Researcher: The target is an HPt domain-containing protein from Chromobacterium.

Target sequence: MMKSEYEGNNVSHSVLRMAIERIQADFLRLSMLFESGDYDGMINISHSLAGLSLYLNLEDLAACCSEIENISLRRDVERVKEEMENLREKVRCAMDILKDRIISEGQKE

Starting minibinder sequence: ELKLLMLIKELLEERYDDIRTNNAPHQDKDDFWYLLSEVEAYFKRIRKSGEYPDEIQELLDMVDEYKQWLRDNP

Modelled complex:
């Protein structure tokens, strides 16, 4: 019996996989926008990524994205550069967390 | 910068392998096509600036290869 609704872990597993893809894509988008000097685009993407991060209980990534949004609003180029380096680390940590969650869900008995 | 170009390459390679090996649904392939198109536009702007010409051309060739695979495997 195909139980995607019945198997909450399969739904969670699918959501976690989609989240990994979205975080990676948005990180690339932020990086390209930063190199292009497109701070309006950075505001939009960082806001969206902060929301997704909060939904997933990824507090460190969410805080970093919110800070990037705020300093992009101010056009604080020096701080944006520093926080983009921090973002790279926080994304790496978030990927590890999400991968661990997927492994735990896939091993459900 | 060059670090970003290599990061983009690595992430696209990982995503491409995942799509091929996990029998990814059409929607995931469409999302990847869109990402490839965004990255392609960015690479073309870097190429226009004249920075890293050999590296950028390799990356554009990679994007073309991935797009061709997606066309052949919808």
């Amino acid at each position: 019996m195909m139980k995607s609704e019945y198997e909450g872990n399969n739904v969670s597993h699918s959501v976690l996989r989609m989240a990994i893809e979205r975080i990676q894509a948005d990180f690339l988008r932020l990086s390209m926008l930063f190199e292009s000097g497109d701070y309006d685009g950075m505001i939009n993407i960082s806001h969206s990524l902060a929301g997704l991060s909060l939904y997933l209980n990824l507090e460190d990534l969410a805080a970093c994205c919110s800070e990037i949004e705020n300093i992009s609003l101010r056009r604080d180029v020096e701080r944006v550069k520093e926080e983009m380096e921090n973002l790279r680390e926080k994304v790496r940590c978030a990927m590890d967390i999400l991968k661990d969650r997927i492994i735990s869900e896939g091993q459900k008995e | 910068e060059l670090k970003l170009l290599m990061l983009i390459k690595e992430l696209l390679e990982e995503r491409y392998d995942d799509i091929r090996t996990n029998n990814a649904p059409h929607q995931d392939k469409d999302d990847f096509w869109y990402l490839l198109s965004e990255v392609e536009a960015y690479f073309k702007r870097i190429r226009k600036s004249g920075e890293y010409p050999d590296e950028i051309q390799e990356l554009l060739d990679m994007v073309d290869e991935y797009k061709q695979w997606l066309r052949d495997n919808p």

Modeller: Every structure and binding effect discussed here is computed, not measured.

Researcher: What happens with L35I and Y42W, both in the binder's second helix?

Modeller: The variant ranks far worse than the start, which remains the incumbent. Originally, Leu35 rests against target Ala25, and Tyr42 against target Met32 and Glu35. With both replaced, the binder has no reliable placement, and this pair alone cannot tell us which substitution is responsible.

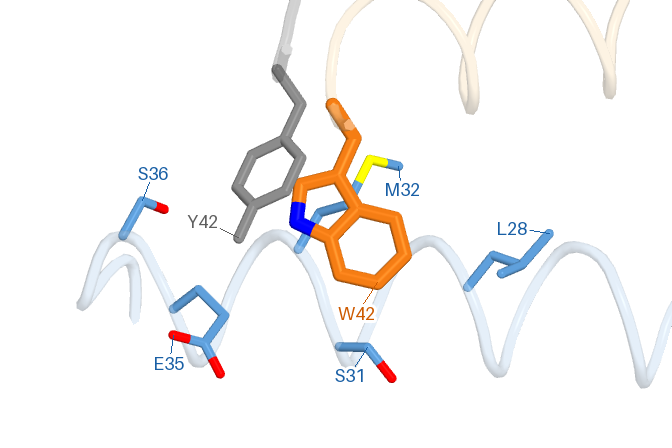
Y42W is shown with the old side chain in gray, the new one in orange, and target Leu28, Ser31, Met32, Glu35 and Ser36 in blue. Only one of the repeated predictions is pictured each time, with dashes for its possible hydrogen bonds; a bond that most other predictions lack is treated as absent in the text.

Researcher: And L11E, in the first helix?

Modeller: Predicted affinity decreases sharply. Leu11 lies against target Gln24 and Leu28, whereas the glutamate variant has no dependable pose. Burying a charge beside the target's leucine is probably costly.

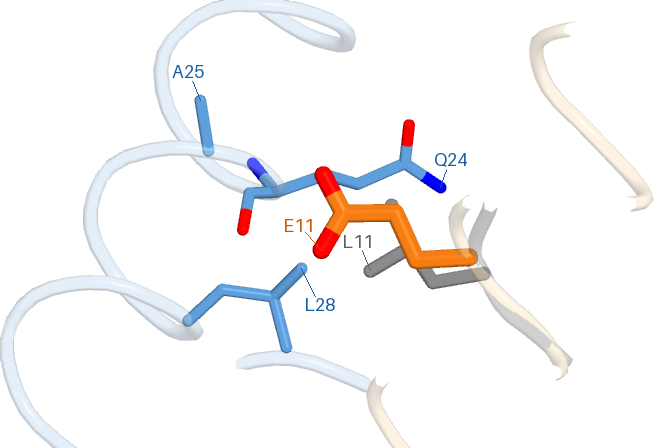
L11E is laid onto the earlier design's pose, beside target Gln24, Ala25 and Leu28.

Researcher: How does L35M fare?

Modeller: It is expected to hurt badly. Leucine's contact with target Ala25 gives way to an uncertain binding arrangement. Methionine is also hydrophobic, but longer and more flexible, so shape may matter against this small target side chain.

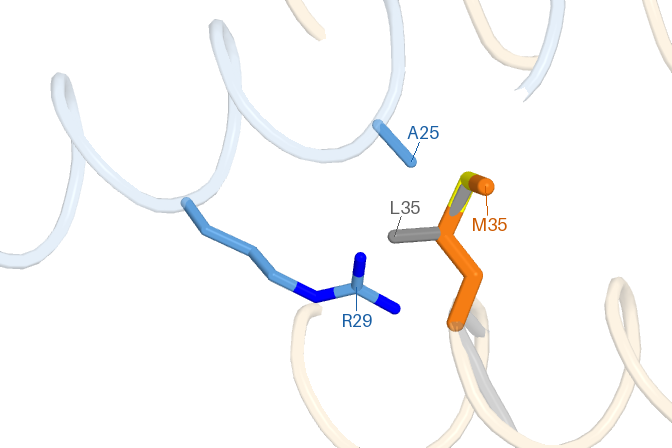
L35M is overlaid on the earlier design's pose, with target Ala25 and Arg29.

Researcher: What about L35T at the same position?

Modeller: It ranks worse than the incumbent, so Leu35 stays. The binder's placement is again unclear. Threonine is shorter, polar and less suited to a helix, and may cover target Ala25 poorly.

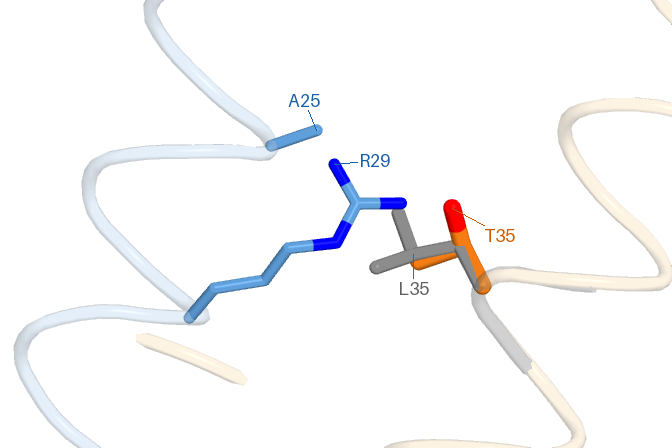
L35T is superimposed on the earlier design's pose, near target Ala25 and Arg29.

Researcher: Further along the second helix, what does R45T do?

Modeller: It is predicted to be harmful. Arg45 only grazes target Ser36, yet the threonine variant cannot be placed with confidence. So faint a contact does not explain the loss.

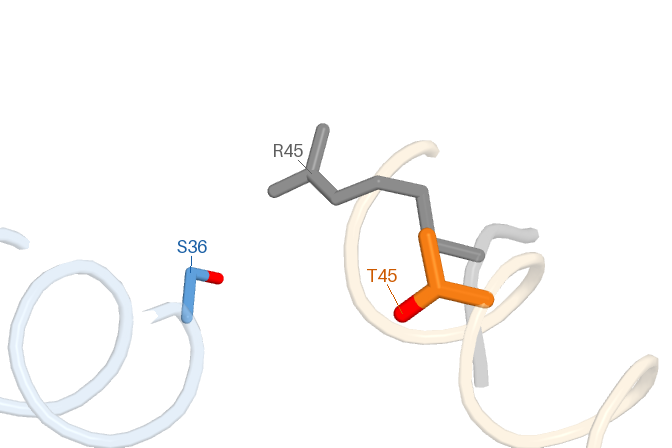
R45T is shown beside target Ser36.

Researcher: Suppose that helix takes D31T and Y42A together.

Modeller: The modelled interface deteriorates severely, leaving no trustworthy pose. Replacing Asp31 removes a negative charge near target Glu21, which should ease repulsion, while alanine strips away the ring that meets target Met32 and Glu35. Losing the ring is the likelier cause, though neither substitution is isolated.

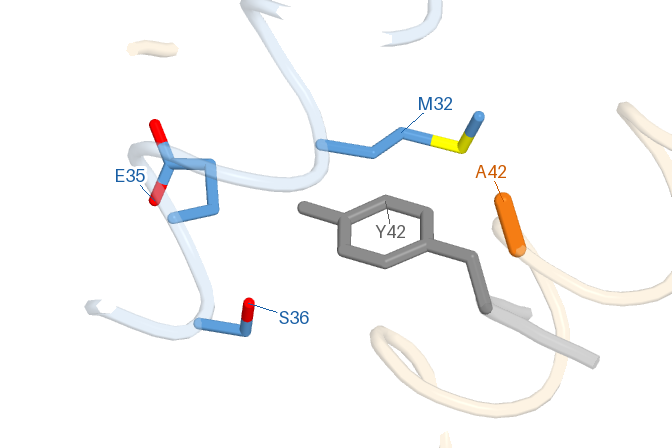
Y42A appears with target Met32, Glu35 and Ser36.

Researcher: And Y42W on its own?

Modeller: It ranks far worse, with no settled binding arrangement. The bulkier tryptophan may not fit where tyrosine meets target Met32 and Glu35. This substitution could account for the earlier loss alongside L35I, whose own effect remains unknown.

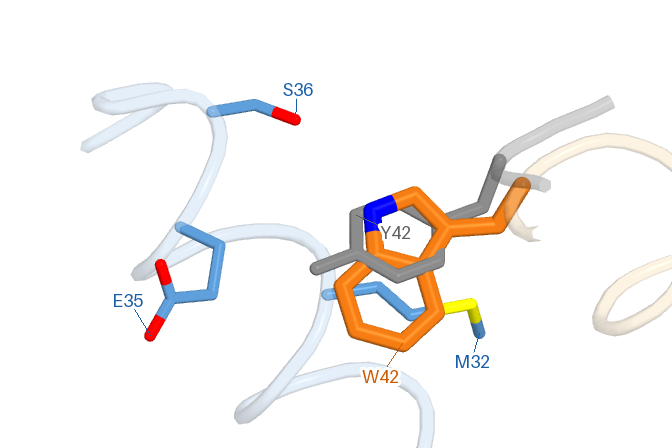
Y42W is drawn against target Met32, Glu35 and Ser36.

Researcher: What comes of L4H in the first helix with Y34W in the second?

Modeller: The pair is predicted to be harmless but brings no gain, so the start remains the incumbent. Histidine trades Leu4's packing against target Ser31 and Glu35 for a hydrogen bond to that glutamate. Either ring at position 34 merely brushes target Arg29. Binder Leu7, Leu11 and Leu35 gain contacts with target Arg88, Phe27 and Leu28 respectively, while binder Ile8 loses target Met32. These changes may offset one another.

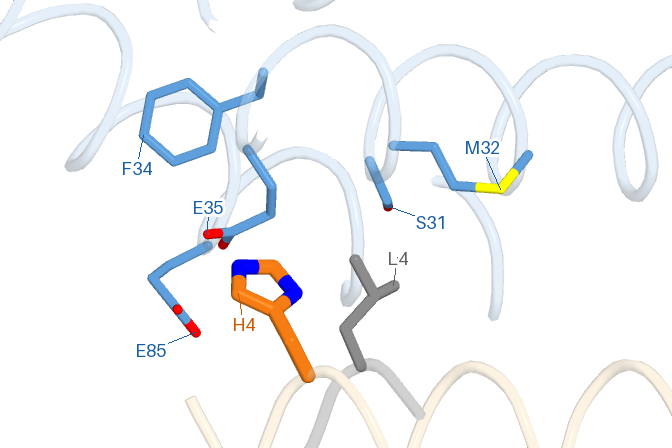
L4H is shown among target Ser31, Met32, Phe34, Glu35 and Glu85.

Researcher: How about E1S and K3Q, at the binder's amino terminus?

Modeller: The modelled interface improves, and this variant becomes the incumbent. Glu1, in the opening loop, hardly reaches target Glu35, whereas Ser1 makes a backbone hydrogen bond to it. Removing an acid near another acid may also help. Position 3, in the first helix, has no lasting target contact before or after, but the credit belongs to the pair.

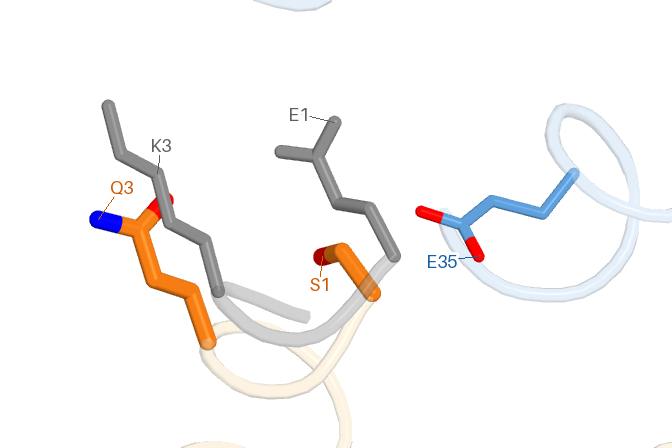
E1S and K3Q are shown with target Glu35.

Researcher: On that background, what do L7D and Y34E do?

Modeller: Predicted affinity increases, and both are carried forward. In the first helix, Leu7 sits against target Phe27 and Leu28; Asp7 instead forms a salt bridge with target Arg88. Glu34 gives up tyrosine's marginal contact with target Arg29, and binder Leu4 gains target Met32. The new charge pairing plausibly contributes, although its effect cannot be separated from that of Y34E.

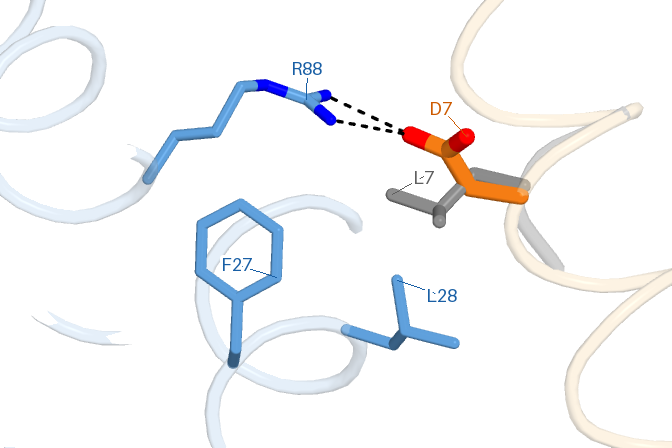
L7D appears beside target Phe27, Leu28 and Arg88.

Researcher: What if R15H in the first helix accompanies L35Y?

Modeller: The variant ranks worse and is set aside. Arg15 lies against target Glu21 and hydrogen-bonds to its backbone; histidine still offers that residue a hydrogen bond but loses the packing. Leu35 only skims target Ala25 and Arg29 in this incumbent, while tyrosine presses against both and hydrogen-bonds to the alanine's backbone. Binder Leu11 also gains that alanine. With so much added, the contacts do not readily explain the decline.

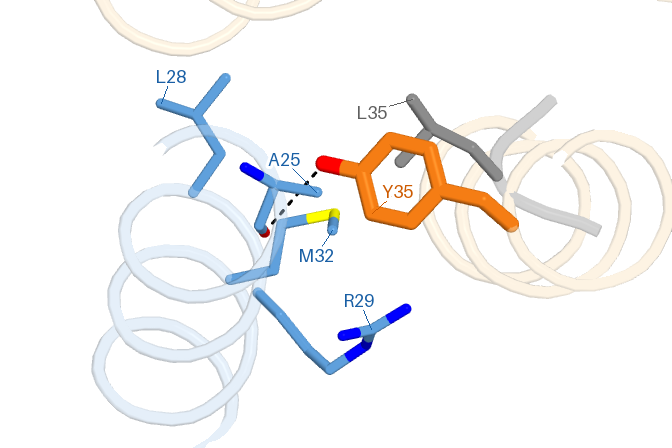
L35Y is drawn with target Ala25, Leu28, Arg29 and Met32.

Researcher: And E38N with R45S, both in the second helix?

Modeller: Together they are expected to hurt greatly. In the incumbent, Glu38 nestles against target Arg29 in a salt bridge, and Arg45 hydrogen-bonds to target Ser36. The variant has no reliable pose. Neutral asparagine cannot preserve the charge pairing, which is a plausible cause, though serine may share the blame.

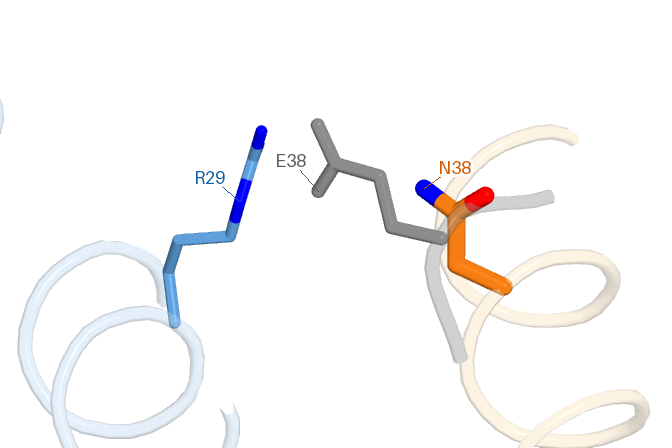
E38N is shown next to target Arg29.

Researcher: What does L11I do?

Modeller: Predicted affinity increases markedly, making this the incumbent. Isoleucine keeps leucine's contacts with target Gln24 and Leu28 and adds target Phe27. Along the same helix, binder Gln3 now meets target Arg88, Asp7 reaches target Phe27, and Glu14 hydrogen-bonds to target Gln24. Binder Ile8 loses target Met32, but binder Asp18 is no longer close to the like charge of target Glu21. Branching nearer the backbone may seat the helix better while keeping this spot hydrophobic.

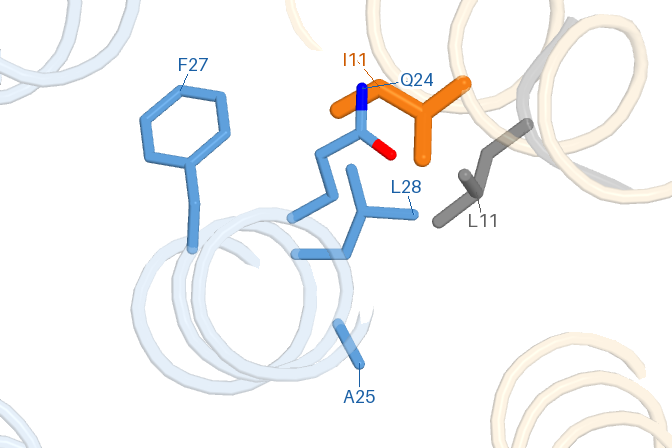
L11I appears among target Gln24, Ala25, Phe27 and Leu28.

Researcher: How does W69Y, in the third helix, compare?

Modeller: It ranks about the same and is not kept. Neither aromatic side chain has a persistent target contact. The hydrogen bond from binder Arg45 to target Ser36 disappears without evident cost.

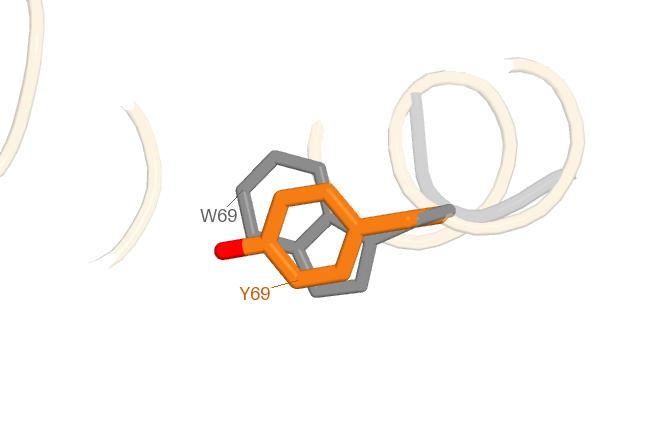
W69Y is shown with no target residue close enough to be drawn.

Researcher: And R45N?

Modeller: Predicted affinity is essentially unchanged, so the incumbent stands. Asparagine loses the hydrogen bond to target Ser36, while binder Ile8 regains target Met32. That bond seems dispensable here. The earlier loss with threonine may reflect that particular side chain or the different background.

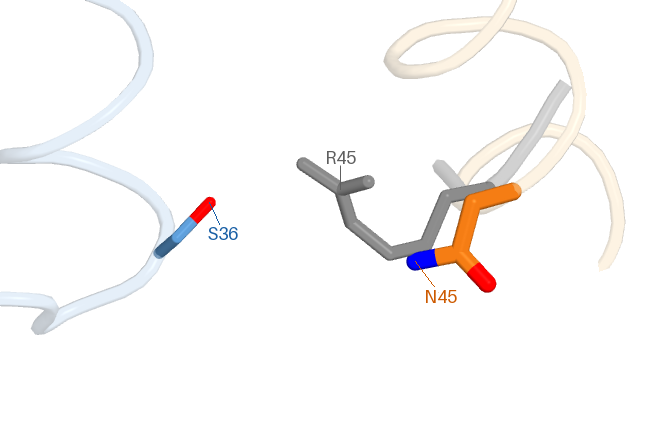
R45N is drawn near target Ser36.

Researcher: What follows from Q3E and D7K in the first helix?

Modeller: The modelled interface deteriorates sharply, and neither is adopted. Glu3 keeps glutamine's contact with target Arg88 and adds a salt bridge. Lys7, however, loses aspartate's bridge to that arginine and its packing there and on target Phe27, and scarcely reaches target Leu28. Binder Ile11 also loses target Phe27, Glu14 loses its bonds to target Gln24 and Lys99, and Asp18 again approaches target Glu21, although Ile8 recovers target Met32. A positive lysine near the target's arginine may displace the helix, but the pair leaves that unproven.

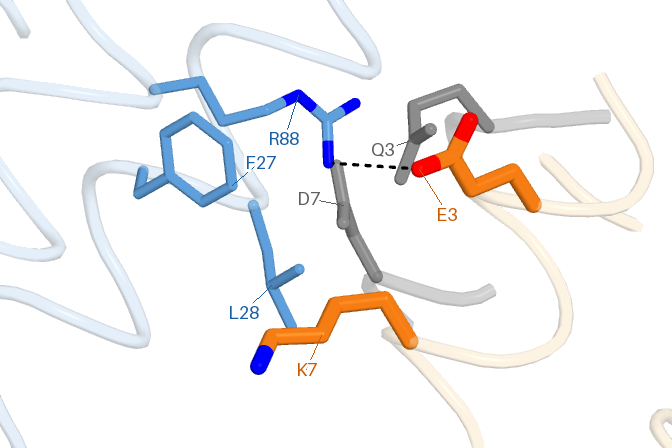
D7K and Q3E are shown with target Phe27, Leu28 and Arg88.

Researcher: What about E34D in the second helix with L60F in the third?

Modeller: They are predicted to be harmless, with no advantage, so the incumbent stays. Neither position engages the target consistently, before or after. Elsewhere, binder Leu35 gains target Leu28, and Arg45 loses its hydrogen bond to target Ser36.

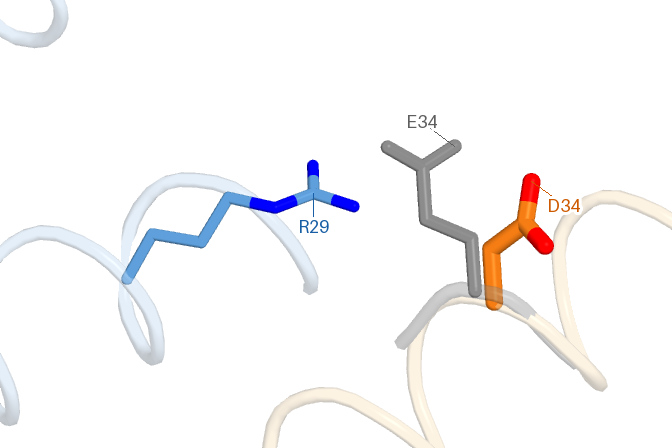
E34D appears with target Arg29.

Researcher: Which design ranks best overall?

Modeller: The one carrying E1S, K3Q, L7D, L11I and Y34E. It ranks far better than the start, and its interface is predicted with confidence.

Its sequence is: SLQLLMDIKEILEERYDDIRTNNAPHQDKDDFWELLSEVEAYFKRIRKSGEYPDEIQELLDMVDEYKQWLRDNP

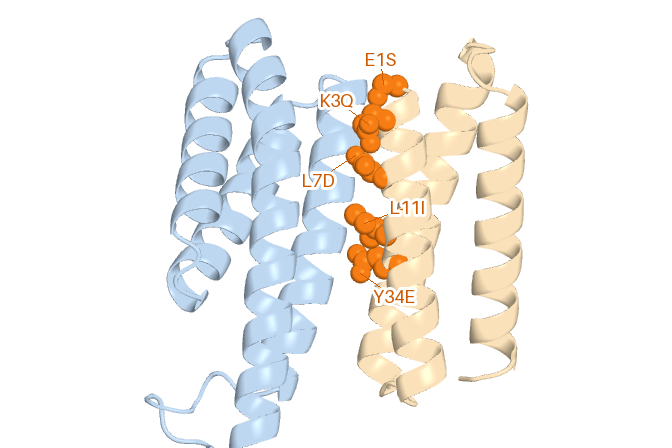
The whole final complex shows the target in pale blue and the binder in pale orange, with side chains that differ from the start as orange spheres.

Researcher: What does this target want from a binder?

Modeller: The predictions favor hydrophobic side chains along the target's helical face at Ala25, Phe27, Leu28 and Met32. The binder's first helix supplies Leu4, Ile8 and Ile11, with isoleucine at 11 the clearest single gain. Its second helix supplies Leu35, Val39 and Tyr42, and shape appears to matter at 35 and 42.

Around that patch, they favor complementary polar groups: binder Asp7 facing target Arg88, Glu14 facing target Gln24 and Lys99, Glu38 facing target Arg29, and Ser1 facing target Glu35. Binder Arg15 also stays against target Glu21. These preferences are less certain, resting on modelled contacts and paired substitutions.

The predictions disfavor glutamate at binder position 11, methionine or threonine at 35, tryptophan at 42 and threonine at 45. Variants that put lysine at 7, remove the acid at 38 or shrink 42 to alanine also rank far worse, each with a partner substitution. Positions 34, 60 and 69 appear tolerant, and extra contacts alone do not ensure higher predicted affinity.